Antibody recognition of bacterial ribosome hibernation promoting factor

This site on ribosome hibernation promoting factor presents both kinds of charge at close quarters. Arginines line a helix, while the neighboring strands and loops mix acidic, basic and small nonpolar side chains. An antibody that covers this surface displaces water from charged groups, and a side chain that complements one residue may repel the next. All structures and binding effects described here are predictions, obtained by scoring computer-generated interfaces rather than by measurement.

Target sequence: MNLQIQSHDFALTEGLRQHVETRLACALNHGQEVVTRIVVRLADVNGPRGGEDKSCSIEVRIKGAPALVVEDTQSDLYVAVDRASGRIGRTLDRYLARRREAAMPAASQQPSPAEERP

Starting antibody Fv: VH: QVQLVQSGAEVKKPGSSVKVSCKASGGLSDDDIISWVRQAPGQGLEWMGRIFIDYLKANYAQKFQGRVTITADKSTSTAYMELSSLRSEDTAVYYCARSSDREPLGDLGFHYWGQGTLVTVSS VL: DIQMTQSPSSVSASVGDRVTITCRASQGIDYFLAWYQQTPGKAPKLLIYAASYLQSGVPSRFSGSGSGTDFTLTISSLQPEDFATYYCQQSYSARRTFGPGTKVDIK

Here is the predicted structure of the unmutated complex.
Amino acid sequence: MNLQIQSHDFALTEGLRQHVETRLACALNHGQEVVTRIVVRLADVNGPRGGEDKSCSIEVRIKGAPALVVEDTQSDLYVAVDRASGRIGRTLDRYLARRREAAMPAASQQPSPAEERP
Amino acid sequence: QVQLVQSGAEVKKPGSSVKVSCKASGGLSDDDIISWVRQAPGQGLEWMGRIFIDYLKANYAQKFQGRVTITADKSTSTAYMELSSLRSEDTAVYYCARSSDREPLGDLGFHYWGQGTLVTVSS
Amino acid sequence: DIQMTQSPSSVSASVGDRVTITCRASQGIDYFLAWYQQTPGKAPKLLIYAASYLQSGVPSRFSGSGSGTDFTLTISSLQPEDFATYYCQQSYSARRTFGPGTKVDIK
């Protein structure tokens, strides 16, 4: 898994970087076989105007499938990271469950490799 | 299936407030995000803000910061938008909208829309 | 906030015509762009999300392309139900913004 962290309108501290890395490692551990890249975008929505909104967007790129994208906004950037990490973890879990159901052998059937997700 | 049903049309005086409701007939889950979008007569769409259902935190468009409050009640599966200090230019149809959690990129689009609520501000 | 513009503001077209609508962002928004259709008196309808992904139930005559700052919605063969106003919307920023709209009228 390859993790990229982008920050908008503020400097990314080492503490915040480590927090993101730790939270995403935990949240996405079950998807290591299918996840090819993770992009985290952090922003201070109100910027230097003294804003109370911090945003975290997490994009998880999946081998042979559309990406999973979630976001969260909080007054504290660490909390925004925590909540978005929870969301992407649950979203990945739902994707993997649907993938397992589609791959389960039905009597006399196999999933077609040419059929894409909608 | 999934429906967002909004409260009825309202006529308001300048300086007052309006609170529009938006009920999710299929329920609201903790992963849901409800957005509010308005459209003045003959004008385009304007994003006002959104609320994250799991912790009830909202963020707003800069234009509406300080005048709009977006809230939700999980027990009734209903989101609310309150706009204060109404002016004639706030006359518009107000929509609620939500993303689909069944699409991989669902947070990137508004898949479901309420029917709209006309708010008329006149003396 | 990220400013969105659309071109043209309106276009007159006939059934069967190819219609192209452009959308431009004031800064890079990667692929985080959606397109909506609105007929008079109705709520908007999502057509395209993430620049190029067709929403379920939307006819294949609609397509989207672009990334960064420049995006295009194309209707390959206009149908009577396609006479509407079309809006782009960025979802890159936590503060979403819409374009001003493009009205497609019957010629």

Antibody residues carry the prefix VH or VL and are numbered sequentially along each chain, not by an antibody scheme. Residues without a prefix belong to the target. Each design is made from, and compared with, the template, which is the best design up to that point.

The first design, VL D30→G + VL Y31→D, is a much poorer predicted binder. In the template's first light-chain loop, VL D30 forms a salt bridge with R41, while VL Y31 lies against E59 and hydrogen-bonds to it. The new design yields no reliable bound structure. Removing one charge pair and placing an acid near E59 could both contribute.

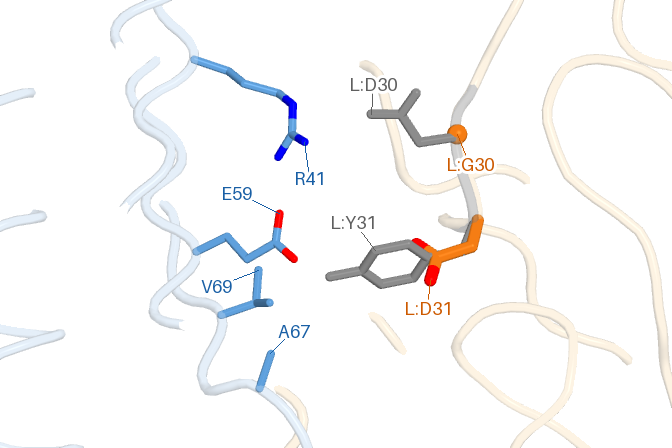
VL D30→G and VL Y31→D are laid onto the template's pose near R41 and E59, with old side chains gray, new ones orange and target residues blue. Throughout, dashed lines are the polar contacts of just the one model drawn; the discussion ignores those that don't recur across predictions.

With VH I33→W + VH R50→S + VH Y55→Q, predicted affinity falls sharply. VH I33 only grazes R87, but in the second heavy-chain loop VH R50 pairs with E71 and hydrogen-bonds to T73, and VH Y55 rests on Q74 and R83. The model cannot place this design with confidence. Serine is too short and lacks the charge to replace the arginine, a plausible cause, though the three changes cannot be separated.

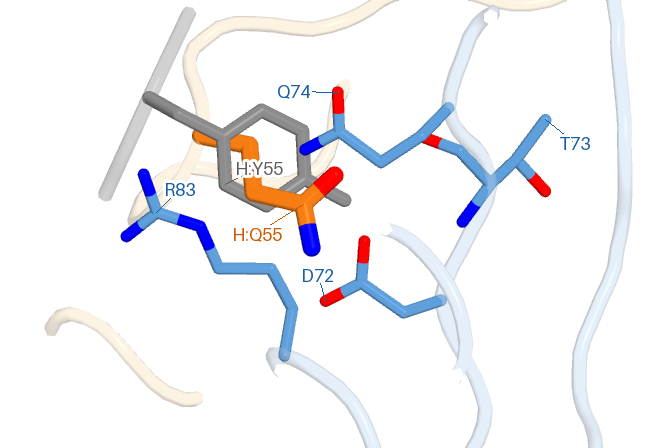
VH Y55→Q is laid onto the template's pose beside D72, T73, Q74 and R83.

VH D54→W + VH Y55→E + VL R95→L brings a large predicted loss. VH D54, although close to the like charge of D72, makes a salt bridge with R87, which tryptophan trades for contact with R83. VH E55 hydrogen-bonds to Q74 but leaves R83 and puts its own charge near D72. In the third light-chain loop, VL L95 still touches V45 but lacks the arginine's hydrogen bond to N46. The new contacts apparently do not repay the polar ones surrendered.

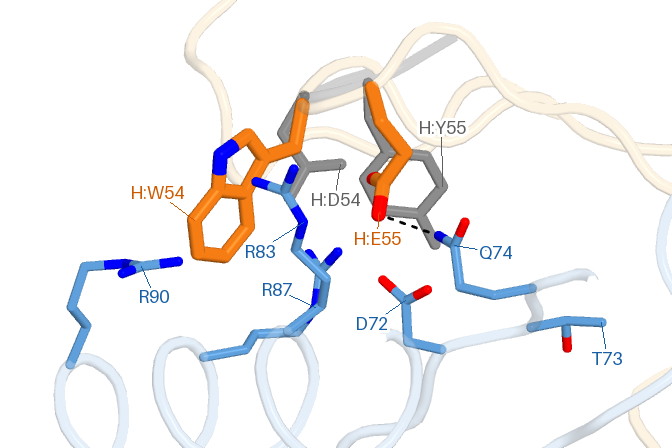
VH D54→W and VH Y55→E are shown with D72, Q74, R83 and R87.

For VH D30→E + VH D107→A, the predicted effect is positive. In the first heavy-chain loop, VH D30 scarcely reaches R87, whereas the longer glutamate forms a salt bridge with R90. Position 107, in the third heavy-chain loop, makes only glancing contact around V69 and E71 before and after, but alanine may spare the cost of holding an acid near E71. VH D101 also gains a salt bridge with R87. Both changes enter the template.

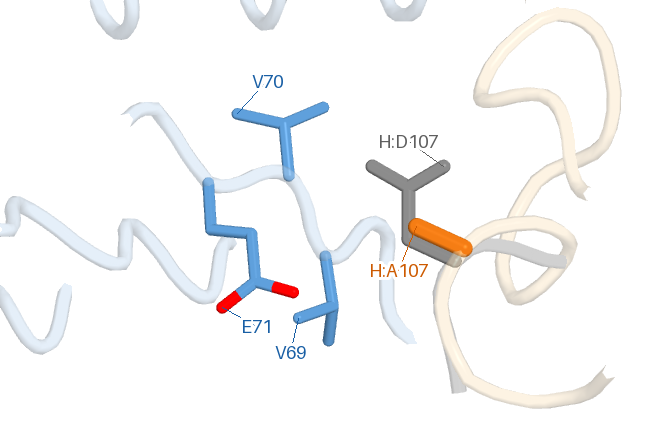
VH D107→A is shown beside V69, V70 and E71.

VH E30→D + VH R102→W leaves predicted affinity about level. The shorter acid gives up the bridge to R90. VH W102 keeps the arginine's backbone hydrogen bonds to R94 and R98, which need no particular side chain, and adds contact with R117 and P118 in the target's tail. The two effects may cancel, or both may be small. Neither change is kept.

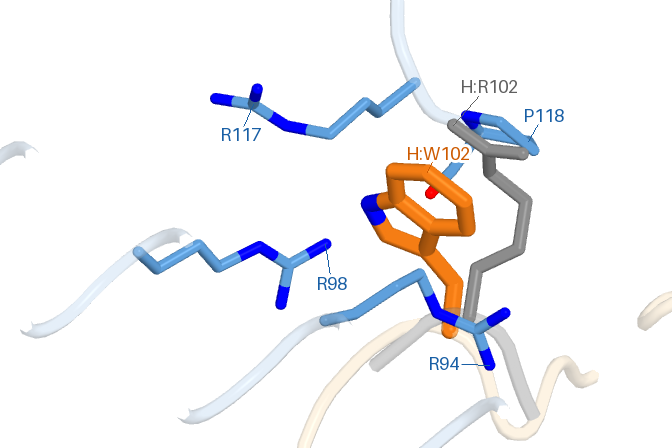
VH R102→W is shown with R94, R98, R117 and P118.

The design VH D31→F + VH D54→Y + VH Y55→V is far inferior by the score. In the template, VH D31 pairs with R90 and R94, VH D54 pairs with R87 and R90, and VH Y55 covers Q74 and R83. No dependable complex emerges after the changes. Aromatic rings can lie against arginine but cannot neutralize it, so removing two acids from this basic helix is a likely cause.

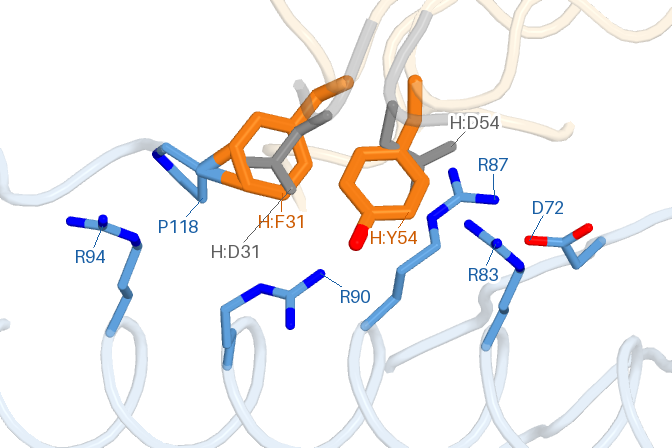
VH D31→F and VH D54→Y are shown with R83, R87, R90 and R94.

Predicted affinity falls with VH F52→Y + VH D54→W. VH F52 lies across E71, D72 and T73; tyrosine adds hydrogen bonds to T73 but leaves E71, and VH R50 loses its own bond to T73. VH W54 rests on R90 in place of the salt bridges to R87 and R90, and VH E30 also loses its bridge. The hydroxyl seems to replace an existing interaction while charge pairing is lost.

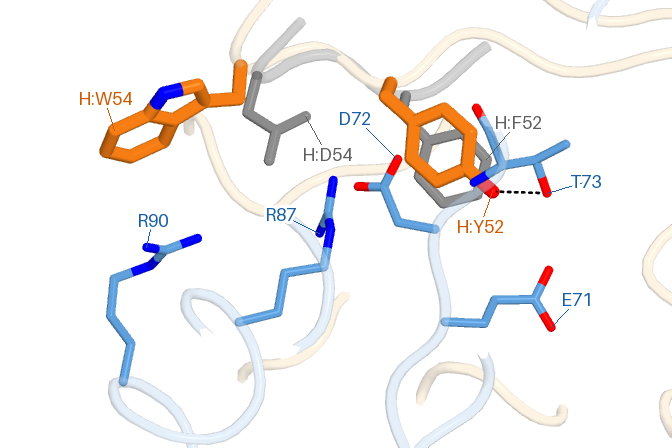
VH F52→Y and VH D54→W are shown with E71, D72, T73, R87 and R90.

VH Y55→F + VL Y31→R has a strongly negative predicted effect. Phenylalanine preserves the contacts of VH Y55 with Q74 and R83. VL R31 exchanges the tyrosine's packing and hydrogen bond for a salt bridge with E59, but also approaches the positive R61. Suspicion therefore falls on the light-chain change, since a neutral donor can engage E59 without repelling its neighbor.

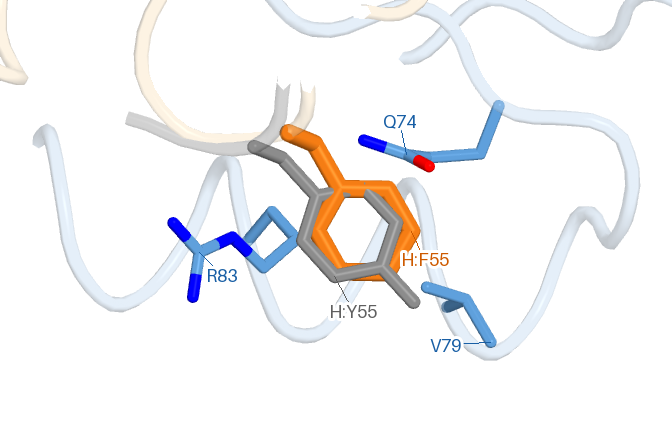
VH Y55→F is shown beside Q74, V79 and R83.

From VH N59→K + VH L105→G comes a steep predicted loss. VH N59 sits against T73, and VH L105 covers A67 and V69, a nonpolar patch amid the charges. The bound arrangement of the new design is uncertain. Glycine cannot cover that patch and may loosen the third heavy-chain loop, although the longer, charged lysine could also be responsible.

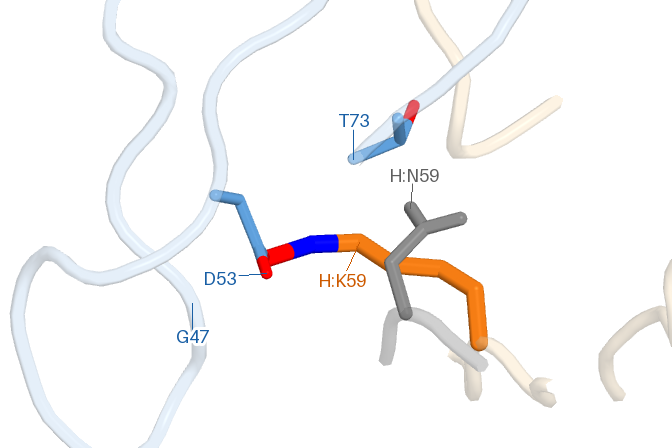
VH N59→K is shown with G47, D53 and T73.

The combination VH E30→D + VH Y55→F + VL Y92→F is a better predicted binder. VH D30 exchanges the bridge to R90 for a backbone hydrogen bond to R87, while VH D31 loses such a bond and VH D54 loses its bridge to R90. VH F55 stays on R83 but leaves Q74, and VL F92 touches R41 as tyrosine does. These contacts do not explain the gain, though shedding two hydroxyls may make burial easier. All three changes are carried forward.

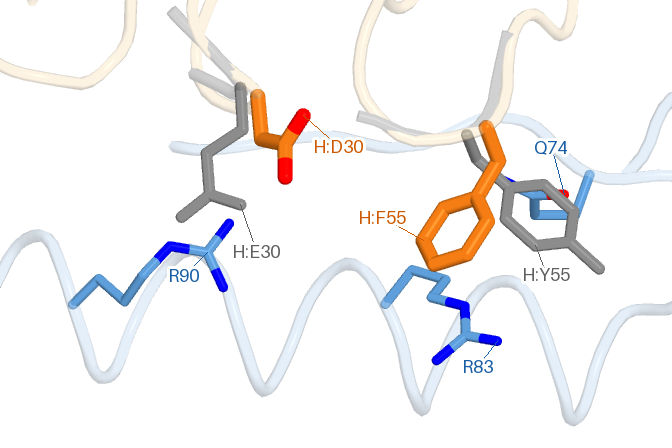
VH Y55→F and VH E30→D are shown with Q74, R83 and R90.

With VH F55→L + VH K57→Y, predicted affinity rises. Leucine keeps contact with R83 and regains Q74, so a ring appears unnecessary at position 55. VH K57 forms a salt bridge with D53 and touches Q74 and S75; tyrosine hydrogen-bonds to D53 instead and spreads over D53, T73, Q74 and S75. Broader coverage with a polar link retained may account for the gain, which belongs to the pair. This design becomes the template.

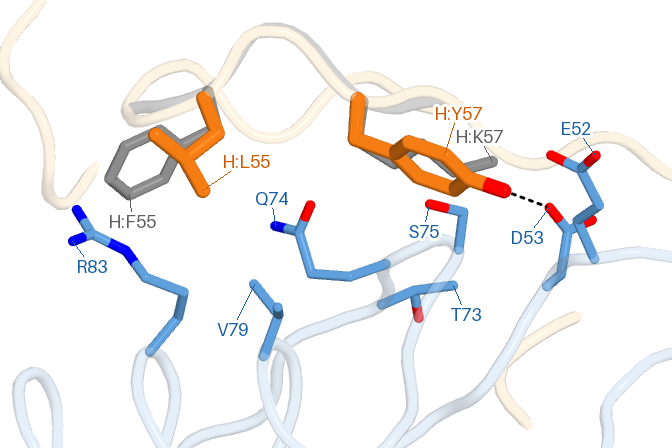
VH K57→Y and VH F55→L are shown with D53, T73, Q74, S75 and R83.

VH Y57→D + VL F32→R is much inferior by the score. VH D57 bonds to Q74 and R87 but abandons the tyrosine's broad footprint and lies near D72. VL F32 rests on R41 and V69, whereas arginine bonds to S57 and E59 and comes close to the positive R41. Each change gains a salt bridge at the price of aromatic packing and a like-charge neighbor, probably a poor exchange.

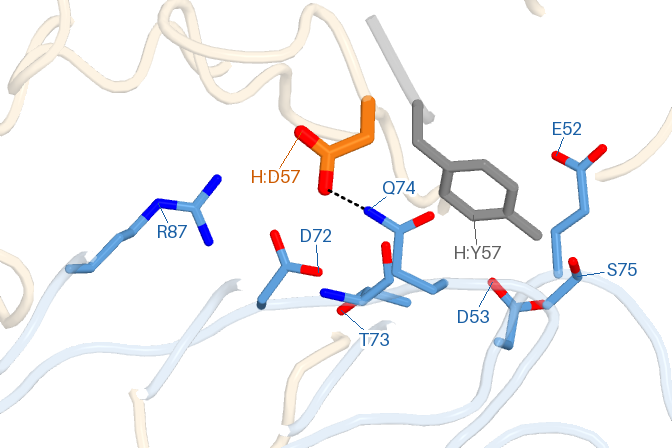
VH Y57→D is shown with D53, D72, T73, Q74, S75 and R87.

The predicted effect of VH Y57→K + VH D101→I + VL R95→I is negative. This time lysine touches only T73 and Q74, with no bridge to D53. VH I101 retains contact with V70 and R87 but loses the salt bridge to R87 and a backbone hydrogen bond to R94. VL I95 keeps V45 and loses N46. All three positions give up polar links, so the loss may be shared.

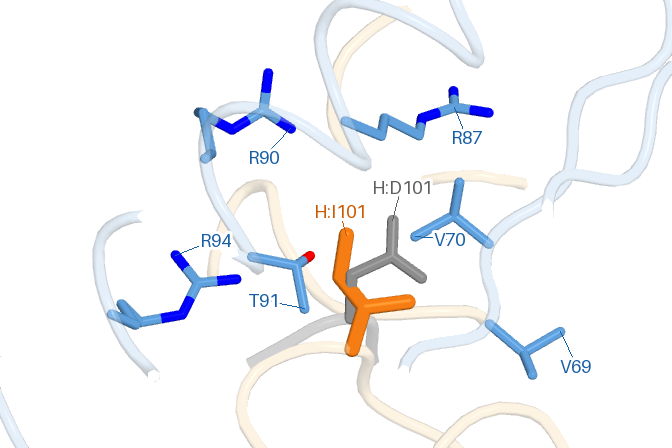
VH D101→I is shown with V70, R87 and R94.

VH Y57→N + VH P104→L + VH L105→E gives a poorer predicted binder. Asparagine hydrogen-bonds to Q74 and the backbone of T73 but leaves D53 and S75. VH L104 adds Y95 to the proline's contact with R98. VH E105 finds no lasting partner, where leucine covers A67 and V69. Reduced coverage at positions 57 and 105 plausibly outweighs the additions.

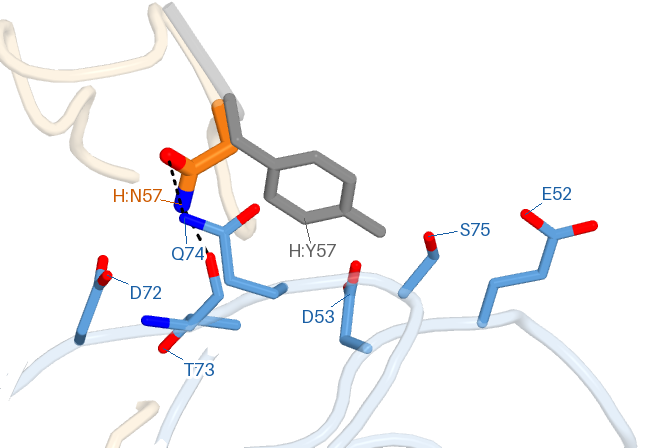
VH Y57→N is shown with D53, T73, Q74 and S75.

The best design overall is the template established by VH F55→L + VH K57→Y. Its net changes from the start are VH Y55→L + VH K57→Y + VH D107→A + VL Y92→F. It is a far better predicted binder than the starting antibody, and its interface is modelled with confidence.

Final antibody Fv: VH: QVQLVQSGAEVKKPGSSVKVSCKASGGLSDDDIISWVRQAPGQGLEWMGRIFIDLLYANYAQKFQGRVTITADKSTSTAYMELSSLRSEDTAVYYCARSSDREPLGALGFHYWGQGTLVTVSS VL: DIQMTQSPSSVSASVGDRVTITCRASQGIDYFLAWYQQTPGKAPKLLIYAASYLQSGVPSRFSGSGSGTDFTLTISSLQPEDFATYYCQQSFSARRTFGPGTKVDIK

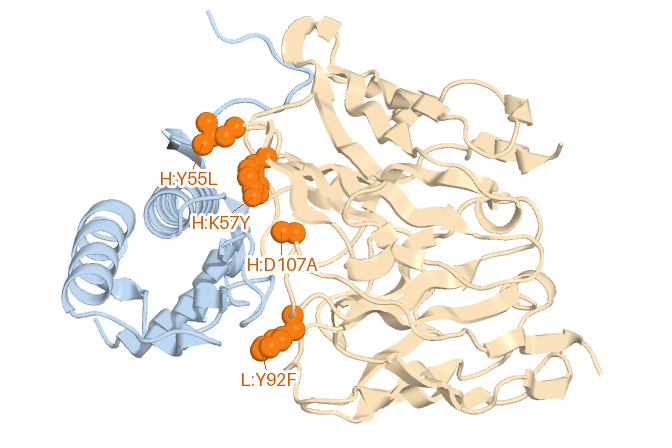
The whole final complex is shown with the target pale blue, the antibody pale orange and side chains that differ from the start as orange spheres.

Because every design combines changes, the preferences of single positions remain inferences. The predictions favor acids at VH 31, 54 and 101 facing the helix arginines R83, R87, R90 and R94, an acid at VL 30 for R41, and arginines at VH 50 and VL 96 for E71. They favor tyrosines at VH 57 and VL 31, which both cover and hydrogen-bond to D53 and E59, and an arginine at VL 95 that reaches N46. Nonpolar side chains suit the remaining surfaces: VH F52 over E71 to T73, VH L55 against Q74 and R83, VH L105 on A67 and V69, and VL F32 on R41 and V69, with a small neutral residue at VH 107. They disfavor replacing the helix-facing acids with hydrophobic groups, uncovering the patch at V69, and adding charges beside like charges at D72, R41 or R61, even where a new salt bridge forms.